Interviewer: What chemical problem does this site on a Vibrio glyoxalase pose for a nanobody?

Designer: The surface mixes nonpolar side chains on strands with glycine-containing loops and scattered acidic and basic groups. A binder has to cover the nonpolar parts while leaving the polar ones a partner or access to water. The structures and binding effects described here may be plausible, but all are computed rather than measured.

Interviewer: Numbering is sequential along each chain and follows no antibody scheme.

The target is: MTPSTKGVHHIGLTVSRLEESAKFFTGVLGWKEVKRNPDYPAIFVSDGTVMLTLWSTKTDSPTEFDRKANVGLHHLALLIETEELLVSLHERLKEEGVLIEFEPELVREGPAKHLMCYDPSGIRIEFFWAGV

The starting nanobody, our initial template, is: QVQLVESGGGLVQPGGSLRLSCAASGIDISLNFVGWYRQAPGKQRELVARSSNDGFTLYADSVKGRFTISRDNDKSTVYLQMNSLKPEDTAVYYCNIRGFDAETLLRIDSWGQGTQVTVSS

Co-folded model of the target and the binder:
Amino acid sequence: MTPSTKGVHHIGLTVSRLEESAKFFTGVLGWKEVKRNPDYPAIFVSDGTVMLTLWSTKTDSPTEFDRKANVGLHHLALLIETEELLVSLHERLKEEGVLIEFEPELVREGPAKHLMCYDPSGIRIEFFWAGV
Amino acid sequence: QVQLVESGGGLVQPGGSLRLSCAASGIDISLNFVGWYRQAPGKQRELVARSSNDGFTLYADSVKGRFTISRDNDKSTVYLQMNSLKPEDTAVYYCNIRGFDAETLLRIDSWGQGTQVTVSS
Repeated sequence: MTPSTKGVHHIGLTVSRLEESAKFFTGVLGWKEVKRNPDYPAIFVSDGTVMLTLWSTKTDSPTEFDRKANVGLHHLALLIETEELLVSLHERLKEEGVLIEFEPELVREGPAKHLMCYDPSGIRIEFFWAGV
Repeated sequence: QVQLVESGGGLVQPGGSLRLSCAASGIDISLNFVGWYRQAPGKQRELVARSSNDGFTLYADSVKGRFTISRDNDKSTVYLQMNSLKPEDTAVYYCNIRGFDAETLLRIDSWGQGTQVTVSS
């Protein structure tokens, strides 16, 4: 039995700080801006494998991201190709003042490692190296 | 239809240099991520280098300081300059281009057929 889907094409995220969230992906993670919708507004970003479509909140008083209270996203995990890239990304996250929940550490017994941080809109993001 | 053709591989002594080329047709490389991967016999394919369209680069630790990825958008060509080559660099090297088309949102993930690099005394 083969799955009907072939992975994730894109994920849509509502963000409260559209330009800053887009710059987190492009400026810190090295992603590319694919396109903009100036009317919504929205900005689409990609690492070449997955695309995130970032859509601005439509209220002055948005509900904050809360993985424990809001039905929706608990976190977004992005795959990191090597352990060395995870380490260097951690250094860049610190240099850029990103809010880091925890630094690179083993997933259970390992060898996989991960770190957790937040984008400028408060969305919880994990960077995950699978140990291979 | 996207085609990627690698060239520039060959036999070289340890400490030597090679420059790999990847000629791309059917795609605008200036709008996409470009990269080089390699696969030695019996091993999984691994990242060597990747470059964004704005010049942001990543290298595997095993090649950092020795290899340089670059591109010439006008010639639609991606390069890998390999210096201080070691026997462990022996592998088939593959060019890769990835991205999303801004108008269609179609995913782009294209690979060449590879070029052999052999480093032996």

The first mutation is R98D, in CDR3, where the binder's Arg98 rests against target Gly48. What happens?

Designer: Predicted binding is greatly reduced, and no reliable bound arrangement emerges. Target Gly48 follows Asp47, so a new carboxylate here may be repelled. The template stays as it is.

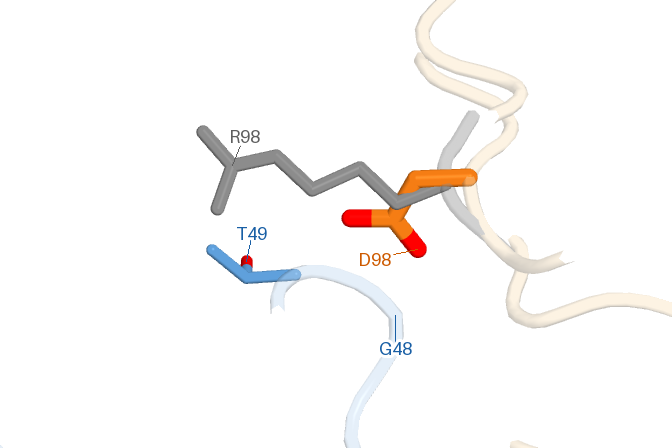
R98D beside target Gly48 and Thr49, with the old side chain in gray, the new one in orange and target residues in blue. In every panel, a dashed line is a polar contact in that particular model; the text follows the consensus of the predictions, so the two can differ.

Interviewer: What about L31K with F100W? In CDR1, Leu31 makes a backbone hydrogen bond to target Lys32. In CDR3, Phe100 sits among target His9, Val34, Ser46, Thr49, Val50 and Met51.

Designer: The pair is predicted to weaken binding. Lys31 keeps the backbone bond, while Trp100 gains a hydrogen bond to target Ser46 and loses contact with Thr49. The larger ring may fit less well, though this design alone cannot separate the mutations.

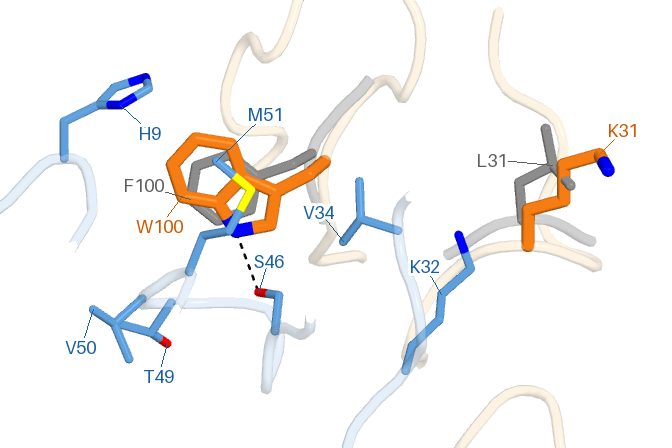
F100W and L31K with target His9, Lys32, Val34, Ser46 and Met51.

Interviewer: Another design combines F33S and R50K. Phe33 in CDR1 lies against target Trp31, Lys32, Asp47 and Gly48, and Arg50 in CDR2 forms a salt bridge with target Glu81.

Designer: Predicted binding is sharply reduced, and the nanobody cannot be placed with confidence. Serine would cover much less surface than the ring, and lysine has a different reach and bonding geometry from arginine. Either could be responsible.

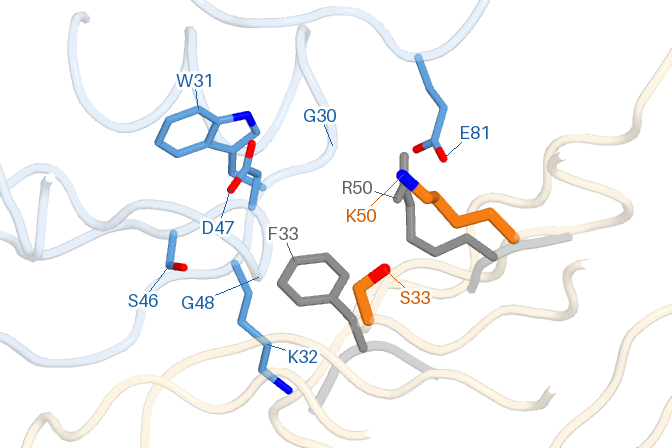
F33S and R50K with target Trp31, Lys32, Asp47, Gly48 and Glu81.

Interviewer: And F33E alone, replacing that same ring beside target Lys32 and Asp47?

Designer: It is predicted to weaken binding greatly, leaving no trustworthy contacts to inspect. Glutamate could in principle pair with the lysine, but losing the ring and bringing a negative charge toward the aspartate probably cost more.

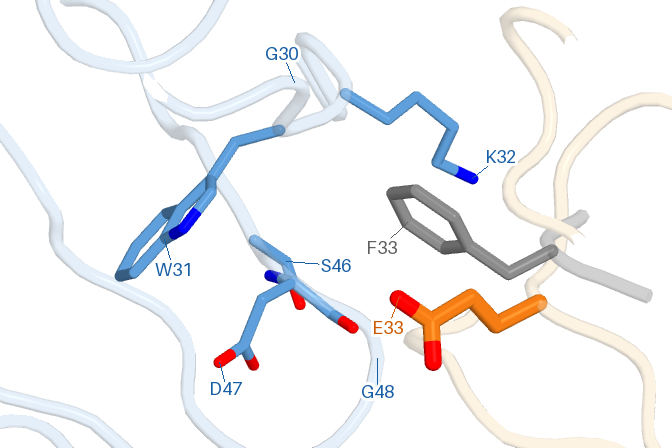
F33E with target Trp31, Lys32, Asp47 and Gly48.

Interviewer: How does R98E fare, at the arginine that touches target Gly48?

Designer: Predicted binding is reduced, though less severely than with aspartate. Glu98 still touches Gly48 and adds a hydrogen bond to target Thr49. Meanwhile, binder Arg50 trades its salt bridge with target Glu81 for a hydrogen bond to the backbone of target Asp47. The longer acid may place its charge more tolerably, yet the charge still seems unwelcome.

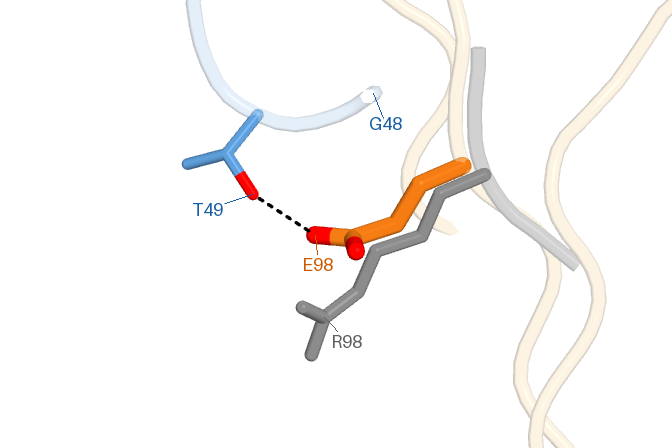
R98E with target Gly48 and Thr49.

Interviewer: F100I changes the ring that meets target Val34, Val50, Met51 and their neighbours. What follows?

Designer: Predicted binding is greatly reduced, with no well-defined complex. Isoleucine is hydrophobic too, but it is shorter and branches near the backbone, so it probably cannot fill the space of a flat ring.

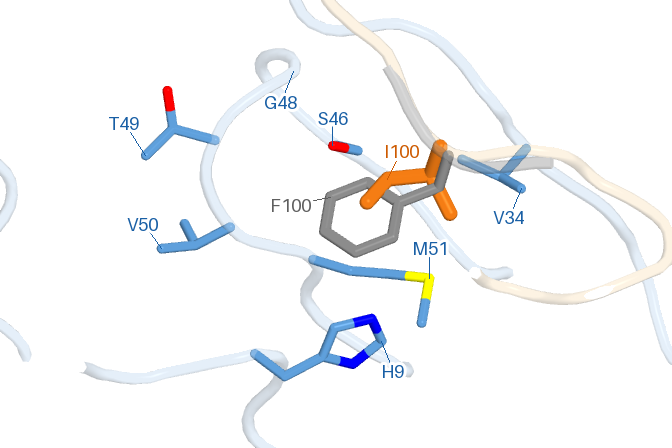
F100I with target His9, Val34, Ser46, Val50 and Met51.

Interviewer: Take F56V with G99P. Phe56 in CDR2 lies on target Gly30, and Gly99 in CDR3 only grazes target Gly48.

Designer: Together they are predicted to weaken binding severely, and the binder's position becomes uncertain. Valine may cover the target's backbone poorly, or proline may distort the loop just before binder Phe100. The effects cannot be separated.

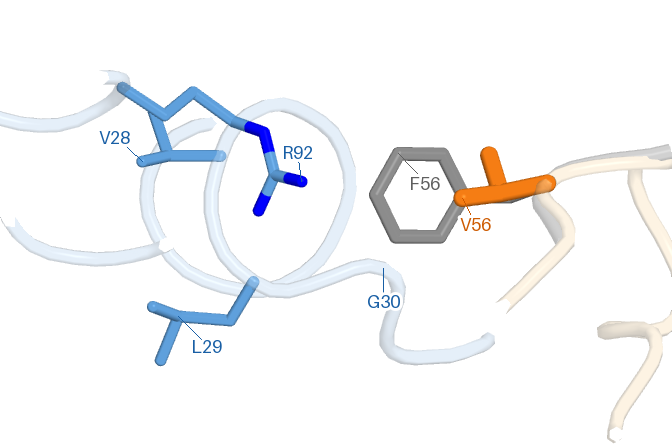
F56V, laid onto the earlier design's pose, with target Val28, Leu29, Gly30 and Arg92.

Interviewer: F33Y adds a hydroxyl to the ring facing target Trp31, Lys32, Asp47 and Gly48. What is the result?

Designer: Predicted binding is reduced. The drop is smaller than with glutamate, although there is again no dependable bound structure. Keeping the ring may help, while the hydroxyl may lack room or a partner.

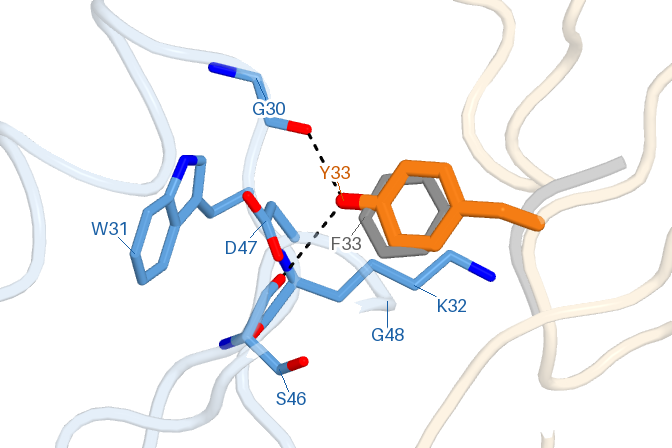
F33Y with target Trp31, Lys32, Asp47 and Gly48.

Interviewer: What of Y59M with F100M? Tyr59 in CDR2 has no consistent target contact, while Phe100 occupies the patch around target Val34 and Met51.

Designer: For this design, predicted binding is greatly reduced and no convincing placement appears. Flexible methionine may be a poor substitute for a rigid ring, but replacing Tyr59 could also disturb the nanobody itself.

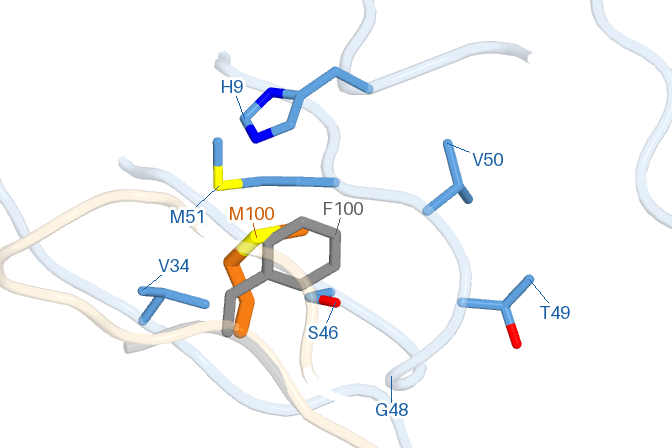
F100M with target His9, Val34, Ser46, Val50 and Met51.

Interviewer: And L31K alone, where leucine makes the backbone hydrogen bond to target Lys32?

Designer: Predicted binding is improved, and this design becomes the template. Lys31 only brushes Lys32, and binder Asn53 loses its contact with that residue, so the contacts do not explain the gain. The result does point to tryptophan as the liability in the earlier pairing with F100W.

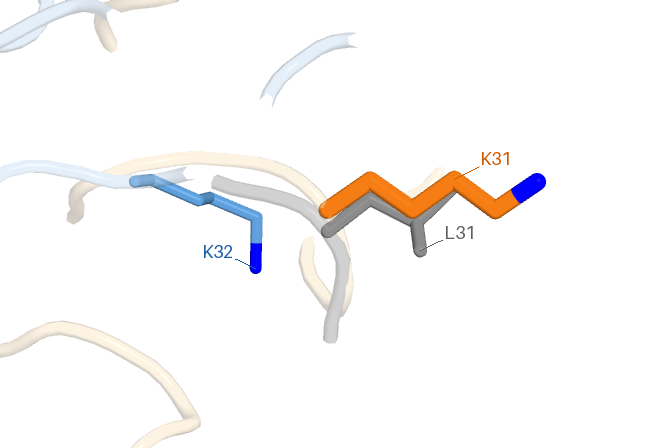
L31K with target Lys32.

Interviewer: On that template, F100S replaces the ring lying against target His9, Val34 and Met51. How does it do?

Designer: It is predicted to weaken binding greatly, with no reliable arrangement of the partners. Small, polar serine would probably leave the nonpolar part of this patch uncovered.

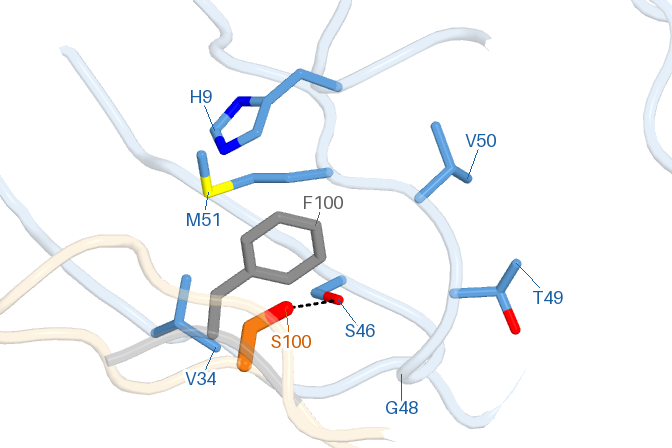
F100S with target His9, Val34, Ser46, Val50 and Met51.

Interviewer: What does R98D do with Lys31 present? The arginine still touches target Gly48.

Designer: Predicted binding is reduced against this template. Asp98 keeps the Gly48 contact, and binder Arg107 gains a hydrogen bond to that glycine's backbone. Binder Arg50 again leaves target Glu81 for the backbone of target Asp47. The new bonds apparently do not offset placing an acid near an acidic loop.

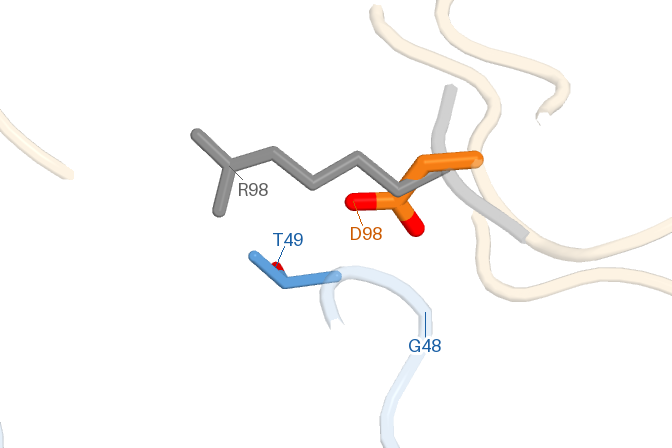
R98D with target Gly48 and Thr49.

Interviewer: Consider N32Y with L58I. Asn32 in CDR1 makes only glancing contact with target Lys32, and Leu58 in CDR2 meets target Leu85 on a helix.

Designer: This pair is predicted to strengthen binding, and both mutations join Lys31 in the template. Ile58 still meets Leu85, while Tyr32 has no persistent target contact. Isoleucine might fit the helix better, or tyrosine might support its own loop, but the contacts do not settle which matters.

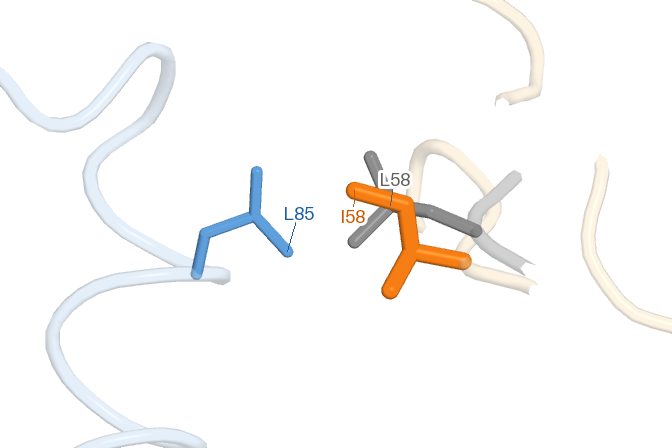
L58I with target Leu85.

Interviewer: How about R50L with F100L? Arg50 forms the salt bridge to target Glu81, and Phe100 covers the patch around target Val34 and Met51.

Designer: Predicted binding is sharply reduced, and the complex is too uncertain to read. Leucine can supply neither arginine's polar bonds nor phenylalanine's flat face. The ring's loss fits the earlier results, though both mutations may contribute.

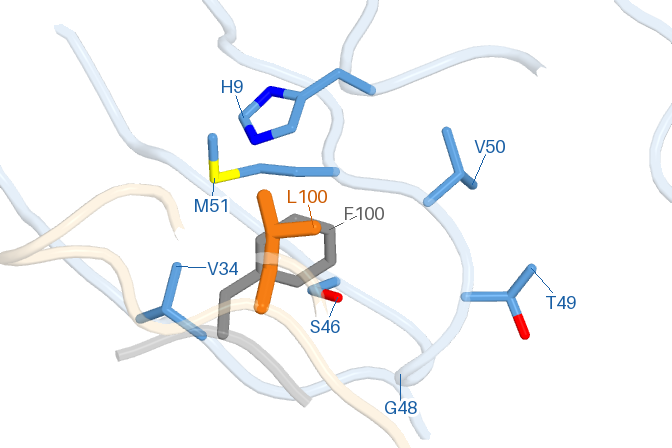
F100L with target His9, Val34, Ser46, Val50 and Met51.

Interviewer: And R98A with D109N? Both are in CDR3, where Arg98 touches target Gly48 and Asp109 has no regular target contact.

Designer: Predicted binding is improved, and both are kept. Ala98 still touches Gly48, and Asn109 has no regular contact either. Binder Phe33 now also reaches target Gly30, and binder Ser52 meets target Lys32. Binder Tyr37 loses its packing and hydrogen bond with target Glu81, while binder Arg50 switches from Glu81 to the backbone of target Asp47.

That switch also accompanies acids at position 98, so it cannot by itself explain the gain. A small, neutral residue may let the surfaces settle together, and D109N may balance the lost positive charge, but neither mutation is isolated.

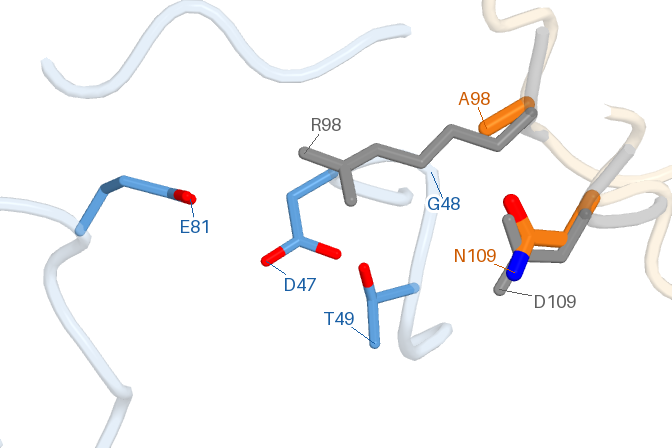
R98A and D109N with target Asp47, Gly48, Thr49 and Glu81.

Interviewer: Which design is best overall?

Designer: The one carrying L31K, N32Y, L58I, R98A and D109N. Its predicted binding is greatly improved over the start, with moderate confidence in the modelled interface.

Its sequence is: QVQLVESGGGLVQPGGSLRLSCAASGIDISKYFVGWYRQAPGKQRELVARSSNDGFTIYADSVKGRFTISRDNDKSTVYLQMNSLKPEDTAVYYCNIAGFDAETLLRINSWGQGTQVTVSS

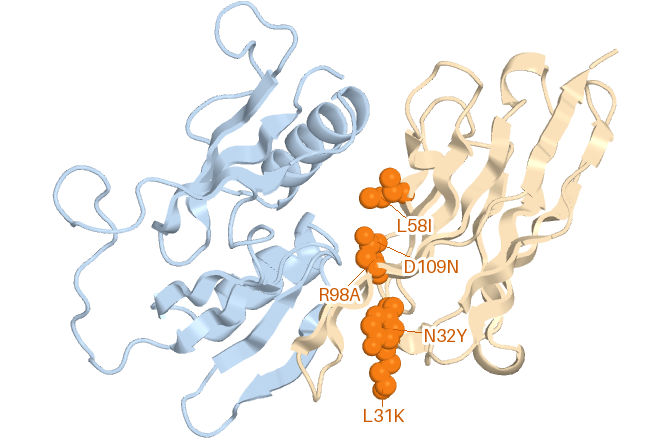
The whole final complex, with the target in pale blue, the binder in pale orange and side chains that differ from the start as orange spheres.

Interviewer: What does this target want from a binder?

Designer: The predictions favor phenylalanine at binder position 100, against target His9, Val34, Val50 and Met51, and at position 33, across target Gly30, Trp31, Lys32, Asp47 and Gly48. Every design replacing either ring is predicted to weaken binding, even with another aromatic.

Around them, the best design keeps nonpolar Phe56 near target Gly30, Ile58 on target Leu85, and Leu105 on target Phe44 and Met51. Binder Arg50 and Arg107 donate hydrogen bonds to the backbone of the target loop from Asp47 to Thr49. These preferences are less certain, because positions 50, 56 and 58 change only alongside others, and 105 and 107 never change.

The predictions also favor lysine over leucine at binder position 31, and small, neutral alanine at 98, at least together with Asn109. They argue against acids at 33 or 98, against smaller or bulkier replacements for the two central rings, and against judging a mutation by an added hydrogen bond alone.